Fitting a nanobody to a DUF2577 family protein

This site on a DUF2577 family protein from Eubacteriales poses a mixed chemical problem. Oily side chains on its strands lie among acids, amides and a lysine, and any polar group that a binder covers gives up its bonds to water. Nothing here was made or assayed: structures and outcomes alike are computed.

Target: MEDNPYSSFWQAIRQEIAEQRIPANVTGTVTSAAPLKIKMGNIELDQNDVKVNALLRGDDALRLGDTVLMTPRGDQQLFYVLCKVVGA

Starting nanobody: QVQLVESGGGLVQAGGSLKVSCAASGRNPGFKTMAWFRQAPGKEREFVSGIYSDGTAKYADSVKGRFTISRDNTKNTVSLQMDSLKPEDTAVYYCAATRFKLLSGFNPSLFSYWGQGTQVTVSS

This is the structural model for those sequences.
């Protein structure tokens, strides 16, 4: 198979960036609490796409409309939900 | 590790039909969104059609009613049936995929996996 420079080249660059890059924090909005869904720009994350900070439970549980701070795993295939954020 | 491979491009007369197909090889991470883009010489890559894993399809206005996208999740393939082809459909057609469900705007930057492209040429 002849290399498609768009596919092979960009995949190699993204792999290198992911392995060396300091993860950038991103925000999302909780669009469903059960089942968990979070909108991150034009992407919908479901429960299989995230790992949630264990302290976000009980009174601090994620609720519809919450804004959350997340950080991507190095391969950008999973997002860690770190905390809720609110306006000051 | 996963490669997308397009096939089925070629030369066809205006008004004709052509089917392009795309298969994923290697370990499949479970693509929730697959799509076709095209790029004509001197133009930017543009969205043609997309399909979610549940079979819901989306189309650019310029191809609605003429193109039909389909996917087979068992074989990890996506196909684009192109009918009533016009010379302005001439382009390299690229298959693309992502693990995430895209809510709106099929921006190329949101796709992690790309094929090499297959040429479609529509003559007058």
């Amino acid at each position: 198979m002849e290399d498609n420079p768009y596919s092979s080249f960009w995949q190699a660059i993204r792999q290198e960036i992911a392995e060396q890059r300091i993860p950038a924090n991103v925000t999302g909005t909780v669009t469903s609490a059960a089942p968990l869904k979070i909108k991150m720009g034009n992407i919908e994350l479901d429960q299989n796409d995230v790992k949630v900070n264990a302290l976000l439970r009980g009174d601090d549980a994620l609720r519809l409309g919450d804004t959350v701070l997340m950080t991507p795993r190095g391969d950008q295939q999973l997002f860690y939900v770190l905390c809720k954020v609110v306006g000051a | 590790q996963v490669q997308l491979v397009e096939s089925g491009g070629g030369l066809v007369q205006a008004g004709g039909s052509l089917k392009v197909s795309c298969a994923a090889s290697g370990r499949n991470p479970g693509f929730k969104t697959m799509a076709w883009f095209r790029q004509a010489p001197g133009k930017e890559r543009e969205f043609v059609s997309g399909i979610y894993s549940d079979g819901t399809a989306k189309y650019a206005d310029s191809v609605k009613g003429r193109f039909t996208i389909s996917r087979d999740n068992t074989k990890n393939t996506v196909s684009l049936q192109m009918d009533s082809l016009k010379p302005e459909d001439t382009a390299v057609y690229y298959c693309a995929a992502t693990r995430f469900k895209l809510l709106s705007g099929f921006n190329p930057s949101l796709f992690s996996y790309w094929g090499q492209g297959t040429q479609v040429t529509v003559s007058s």

Numbering runs sequentially along each chain, not by an antibody scheme, and residues are the binder's unless assigned to the target. At the start, Lys32 in the CDR1 loop forms salt bridges with target Asp46 and Asp49. In CDR3, Arg99 leans on target Gln77, and Phe100 rests against target Ile43, Leu45, Asp49, Gln77 and Phe79. Lys101 and Leu103 pair backbone to backbone with target Glu44 and Asn42, respectively, and Ser104 also hydrogen-bonds to that asparagine.

Each candidate is built from and compared with the working design, the best so far. Its edits carry forward only if it ranks better.

What follows from changing arginine 99 to isoleucine, phenylalanine 100 to isoleucine and glycine 105 to tyrosine?

Prediction: The candidate ranks worse. It has no reliable pose, so its new contacts are unknown. Isoleucine is oily too, but may not cover the patch that the Phe100 ring spans.

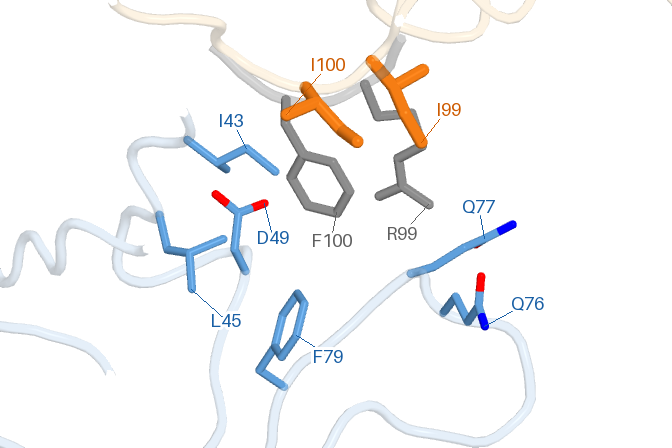
Arginine 99 and phenylalanine 100 (gray) to isoleucine (orange), near target Ile43, Gln77 and Phe79 (blue). In every panel, a dashed line is a polar contact in that particular model; only those that persist from model to model count as bonds in the text.

What about phenylalanine 100, serine 104 and serine 112 each to glutamine, with tyrosine 113 to histidine?

Prediction: Binding is predicted to weaken greatly, and no clear pose emerges. Positions 112 and 113 had no steady contact, so suspicion falls on losing the ring at 100 or the Ser104 bonds to target Asn42.

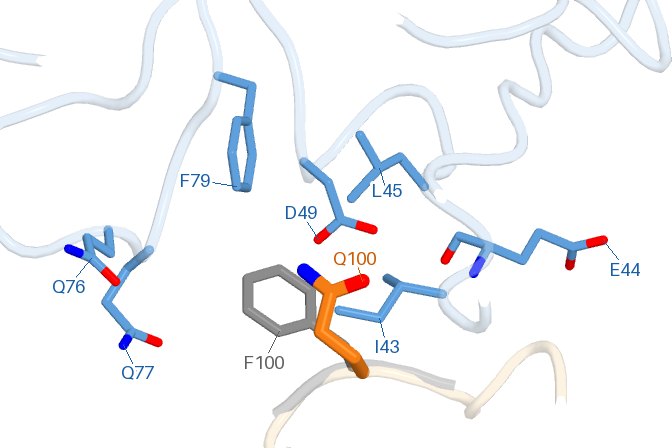
Phenylalanine 100 to glutamine, overlaid on the earlier pose beside target Ile43, Leu45 and Phe79.

How do phenylalanine 100 to leucine and leucine 103 to methionine fare?

Prediction: They score below the working design, with the pose unresolved. Leu103 had lain against target Lys39, Asn42, Ile43 and Glu44. Both replacements are hydrophobic, which suggests that shape also matters.

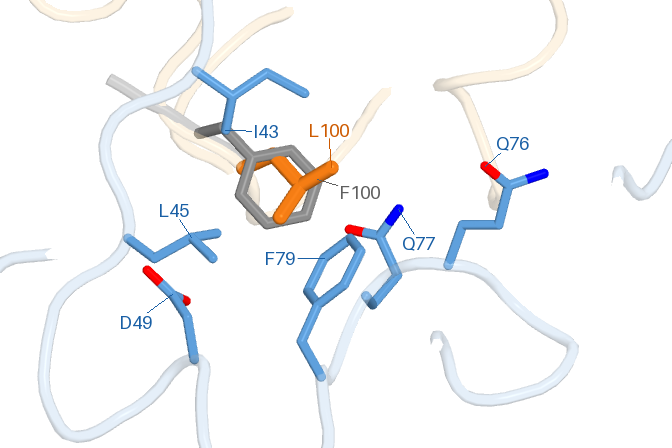
Phenylalanine 100 to leucine, near target Ile43, Leu45 and Phe79.

And phenylalanine 100 to serine, serine 104 to asparagine and tyrosine 113 to threonine?

Prediction: This candidate ranks far worse and cannot be placed reliably. A small, polar serine would probably leave target Ile43, Leu45 and Phe79 uncovered.

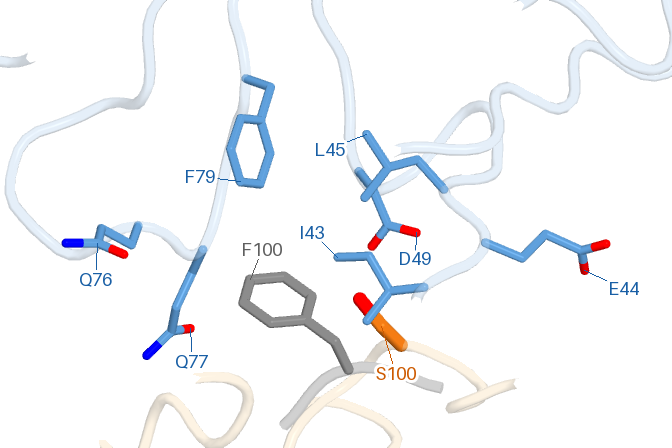
Phenylalanine 100 to serine, near target Ile43, Leu45 and Phe79.

What comes of arginine 99 to tyrosine, phenylalanine 100 to lysine, lysine 101 to arginine and serine 104 to aspartate?

Prediction: The set is expected to hurt, and its pose is uncertain. Lysine would bring a charge to the ring's largely oily patch, but the edits come together, so none can be judged alone.

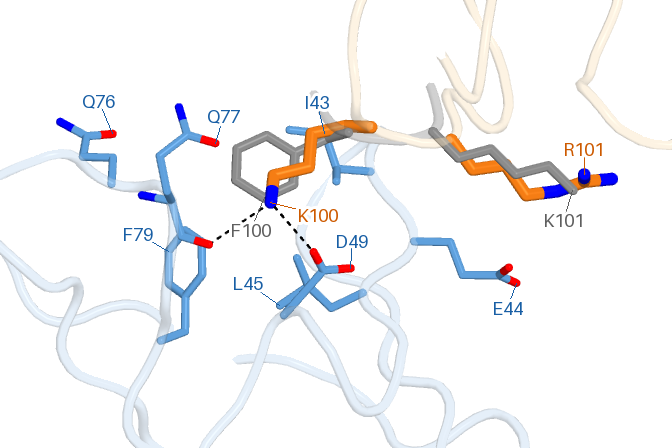
Phenylalanine 100 to lysine and lysine 101 to arginine, near target Glu44, Leu45 and Phe79.

How about phenylalanine 100 to alanine, leucine 103 to tyrosine and glycine 105 to serine?

Prediction: The candidate scores far below the working design, without a dependable pose. Alanine may leave a gap over target Leu45 and Phe79, while tyrosine may crowd the space that Leu103 fills.

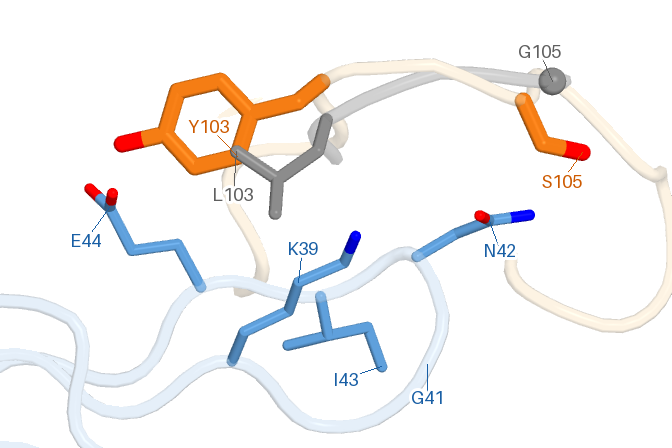
Leucine 103 to tyrosine and glycine 105 to serine, overlaid on the earlier pose beside target Lys39, Asn42 and Glu44.

What happens with leucine 110 to aspartate and phenylalanine 111 to leucine?

Prediction: The pair ranks better and enters the working design. Late in CDR3, Leu110 only grazed target Asn42 and Ile43, whereas Asp110 hydrogen-bonds to that asparagine, which also gains bonds to the backbone of binder Leu103 and Gly105. A carboxylate is a good acceptor for an amide, which may explain the gain. Position 111 has no steady contact before or after.

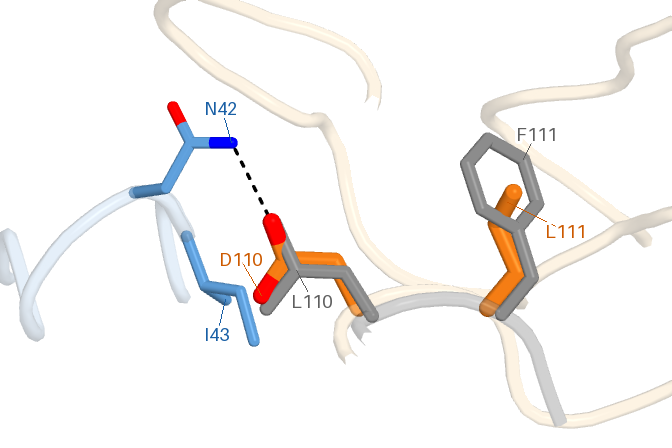
Leucine 110 to aspartate and phenylalanine 111 to leucine, near target Asn42 and Ile43.

What of phenylalanine 100 to leucine, leucine 103 to phenylalanine and tyrosine 113 to arginine?

Prediction: The candidate is predicted to bind far more weakly, and its placement is unclear. Tyr113 only brushed target Gln77, so the likelier lesson is that the ring and the leucine cannot trade places.

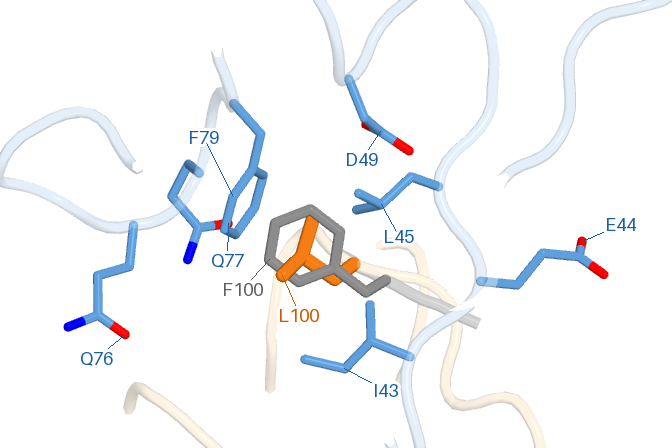
Phenylalanine 100 to leucine, near target Ile43, Leu45 and Phe79.

Where do arginine 99 to asparagine, phenylalanine 100 to glycine and lysine 101 to arginine lead?

Prediction: They rank far worse, with no trustworthy pose. Arg99 had by now formed a salt bridge with target Asp49, which asparagine cannot make. Glycine removes the ring and may also loosen the loop.

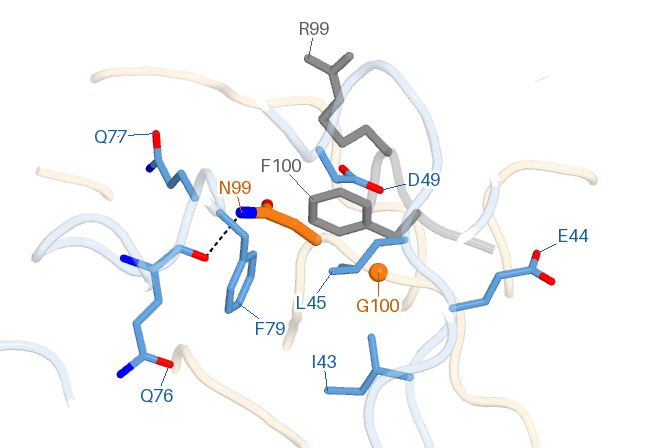
Arginine 99 to asparagine and phenylalanine 100 to glycine, near target Asp49, Gln77 and Phe79.

What results from threonine 98 to phenylalanine, lysine 101 to arginine and serine 104 to aspartate?

Prediction: These edits are predicted to strengthen binding and are kept. Phe98 reaches target Ile43, where threonine had no steady contact. Arg101 retains the backbone bond and packing with target Glu44 and adds a salt bridge. Asp104 keeps its backbone bond to target Asn42 but loses the side-chain one. As the pose shifts, Arg99 trades packing on target Gln77 for a bond to its backbone. Added oily cover and charge pairing plausibly supply the gain.

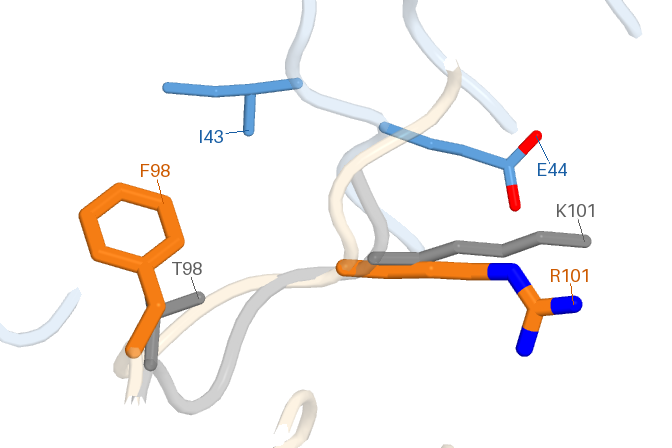
Threonine 98 to phenylalanine and lysine 101 to arginine, near target Ile43 and Glu44.

How do leucine 102 to proline and leucine 103 to valine compare?

Prediction: They rank worse. Pro102, like the leucine, only skims target Asn42 and Ile43, while the shorter Val103 no longer reaches target Lys39. The pose moves, bringing Asn28 and Arg99 against target Gln77 but costing Arg101 its packing and salt bridge with target Glu44. The losses apparently outweigh the gains.

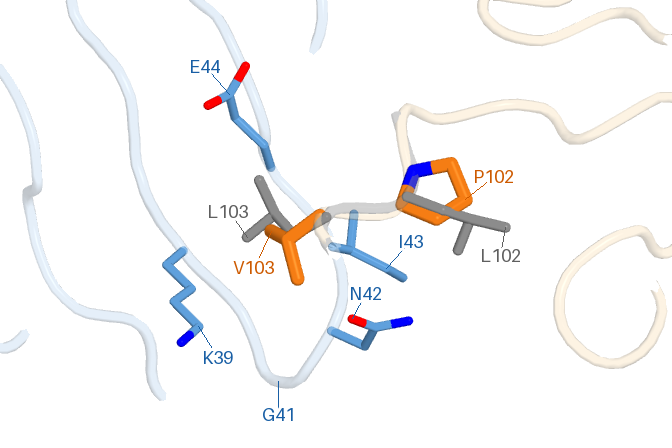
Leucine 102 to proline and leucine 103 to valine, near target Lys39, Asn42 and Glu44.

What about proline 29 to alanine, phenylalanine 100 to tryptophan and aspartate 110 to glycine?

Prediction: The combination is expected to hurt. Trp100 meets the same target residues as phenylalanine, but the pose shifts, and target Asn42 loses its bonds from positions 110 and 104. Ala29 gives up only a faint touch on target Gln77. The larger ring, the missing aspartate or both could be responsible.

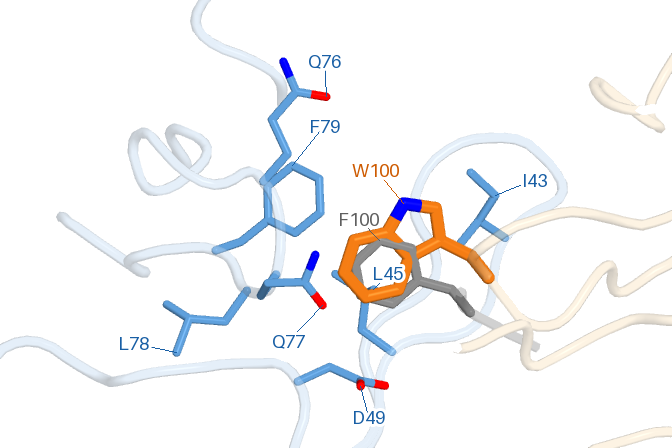
Phenylalanine 100 to tryptophan, near target Ile43, Leu45 and Phe79.

And proline 29 to threonine, threonine 56 to glycine, arginine 99 to threonine and glycine 105 to asparagine?

Prediction: This candidate scores above the working design and replaces it. Thr99 rests against target Gln77, giving up arginine's hydrogen bonds there and its salt bridge to target Asp49. Asn28 also settles onto that glutamine. Thr29 and CDR2's Gly56 have no steady contact, and position 105 still only grazes target Asn42. The contacts do not clearly explain the gain.

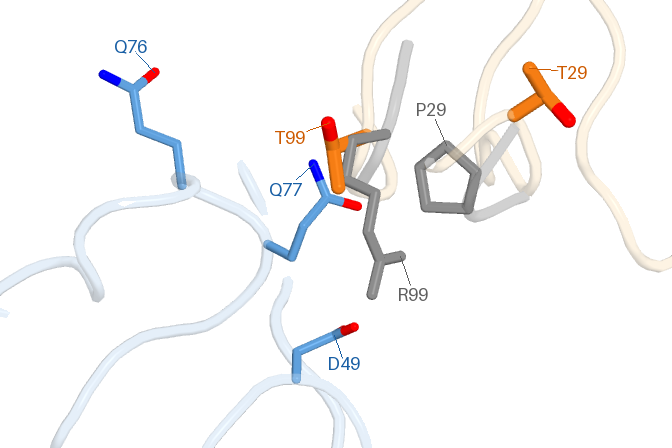
Arginine 99 and proline 29 to threonine, near target Asp49 and Gln77.

What follows from threonine 99 to serine, phenylalanine 100 to tryptophan, arginine 101 to glutamine and leucine 103 to tyrosine?

Prediction: Binding is predicted to weaken sharply, and the pose is undetermined. Glutamine cannot form a salt bridge with target Glu44. Bulkier residues may also overfill the places of Leu103 and of Phe100, which by now reaches target Leu78 too.

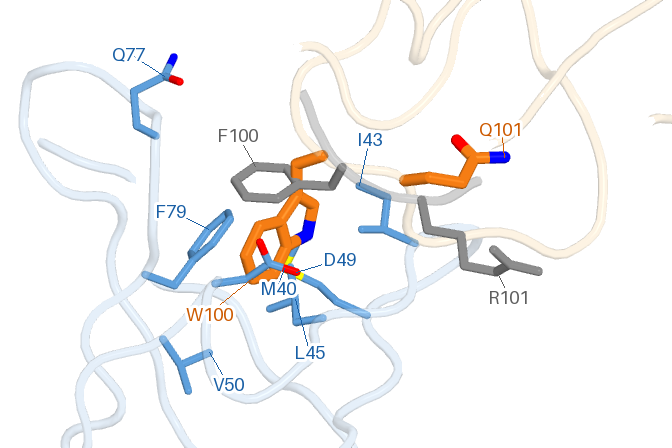
Phenylalanine 100 to tryptophan and arginine 101 to glutamine, overlaid on the earlier pose beside target Ile43, Leu45 and Phe79.

What happens with lysine 32 to threonine and leucine 102 to valine?

Prediction: The pair ranks far worse. Thr32 loses the salt bridges to target Asp46 and Asp49, Val102 stays marginal, and Leu103 drops a backbone bond to target Asn42. The lost charge pairing is the likeliest cause.

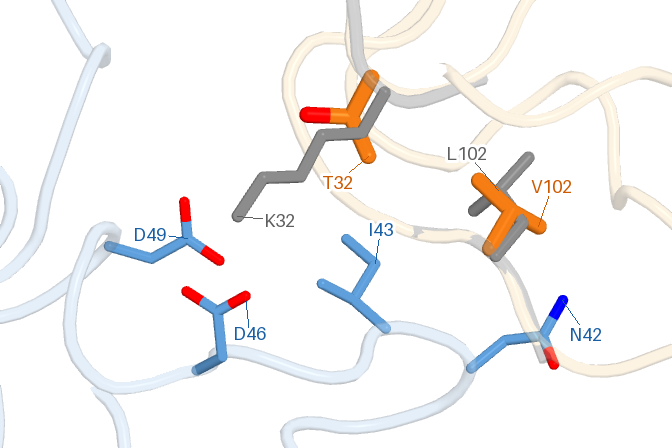
Lysine 32 to threonine and leucine 102 to valine, near target Asn42, Asp46 and Asp49.

How about arginine 101 and leucine 102 each to aspartate, leucine 103 to valine and aspartate 104 to serine?

Prediction: These are expected to hurt badly, and they yield no firm pose. Asp101 would put a negative charge where arginine paired with target Glu44, probably turning attraction into repulsion.

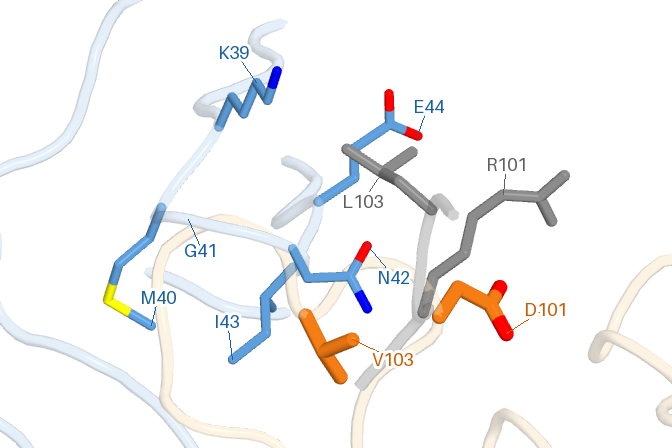
Arginine 101 to aspartate and leucine 103 to valine, overlaid on the earlier pose beside target Lys39, Asn42 and Glu44.

What comes of lysine 32 to arginine and leucine 103 to asparagine?

Prediction: The candidate scores far below the working design. Arg32 preserves the salt bridges, and Asn103 keeps the backbone bonds to target Asn42 but loses the packing against target Lys39, Ile43 and Glu44. This suggests that leucine's hydrophobic bulk matters.

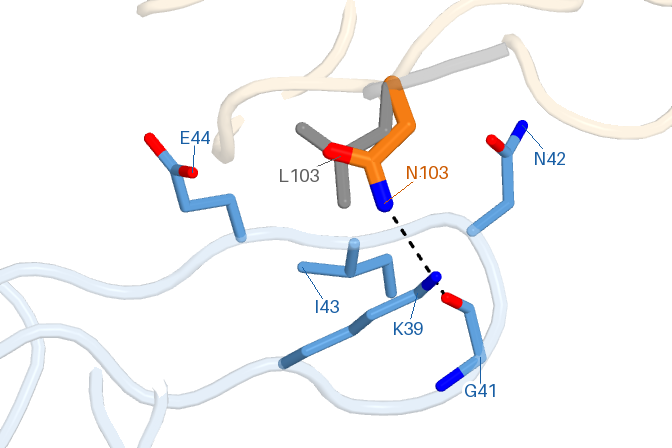
Leucine 103 to asparagine, near target Lys39, Asn42 and Ile43.

What of lysine 32 and phenylalanine 98 each to arginine, phenylalanine 100 to tyrosine and arginine 101 to phenylalanine?

Prediction: They rank far worse, leaving the pose in doubt. Arg98 would set a charge against target Ile43, Tyr100 might bury a hydroxyl, and Phe101 offers target Glu44 no countercharge. Any of these could contribute.

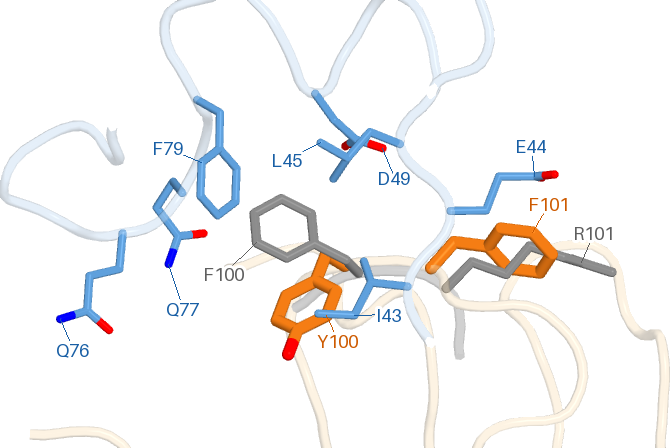
Phenylalanine 100 to tyrosine and arginine 101 to phenylalanine, overlaid on the earlier pose beside target Glu44, Leu45 and Phe79.

The overall best is the candidate that introduces Thr99. It carries Thr29, Gly56, Phe98, Thr99, Arg101, Asp104, Asn105, Asp110 and Leu111, and ranks far better than the start, with moderate confidence in its predicted interface.

Final nanobody: QVQLVESGGGLVQAGGSLKVSCAASGRNTGFKTMAWFRQAPGKEREFVSGIYSDGGAKYADSVKGRFTISRDNTKNTVSLQMDSLKPEDTAVYYCAAFTFRLLDNFNPSDLSYWGQGTQVTVSS

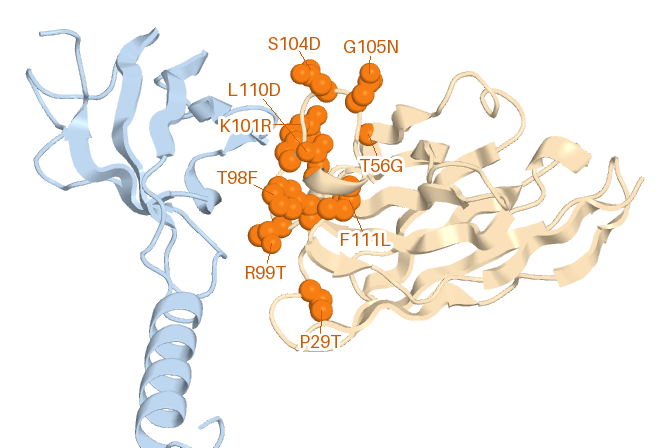
The final complex, with the target pale blue, the binder pale orange and side chains that differ from the start as orange spheres.

The predictions favor a hydrophobic core with matched polar edges. At the core they favor Phe100 over target Ile43, Leu45 and Phe79, Leu103 reaching target Lys39, and Phe98 against target Ile43. Every candidate that replaces Phe100 or Leu103 ranks worse, though always with other edits alongside. At the edges they favor a positive charge at 32 for target Asp46 and Asp49, arginine at 101 for target Glu44, and an acceptor at 110 for target Asn42, with the backbone pairing at 101 and 103 intact. A compact threonine appears sufficient at 99. They disfavor shrinking, enlarging or adding polarity to the side chains at 100 and 103, and removing the positive charge at 32 or 101.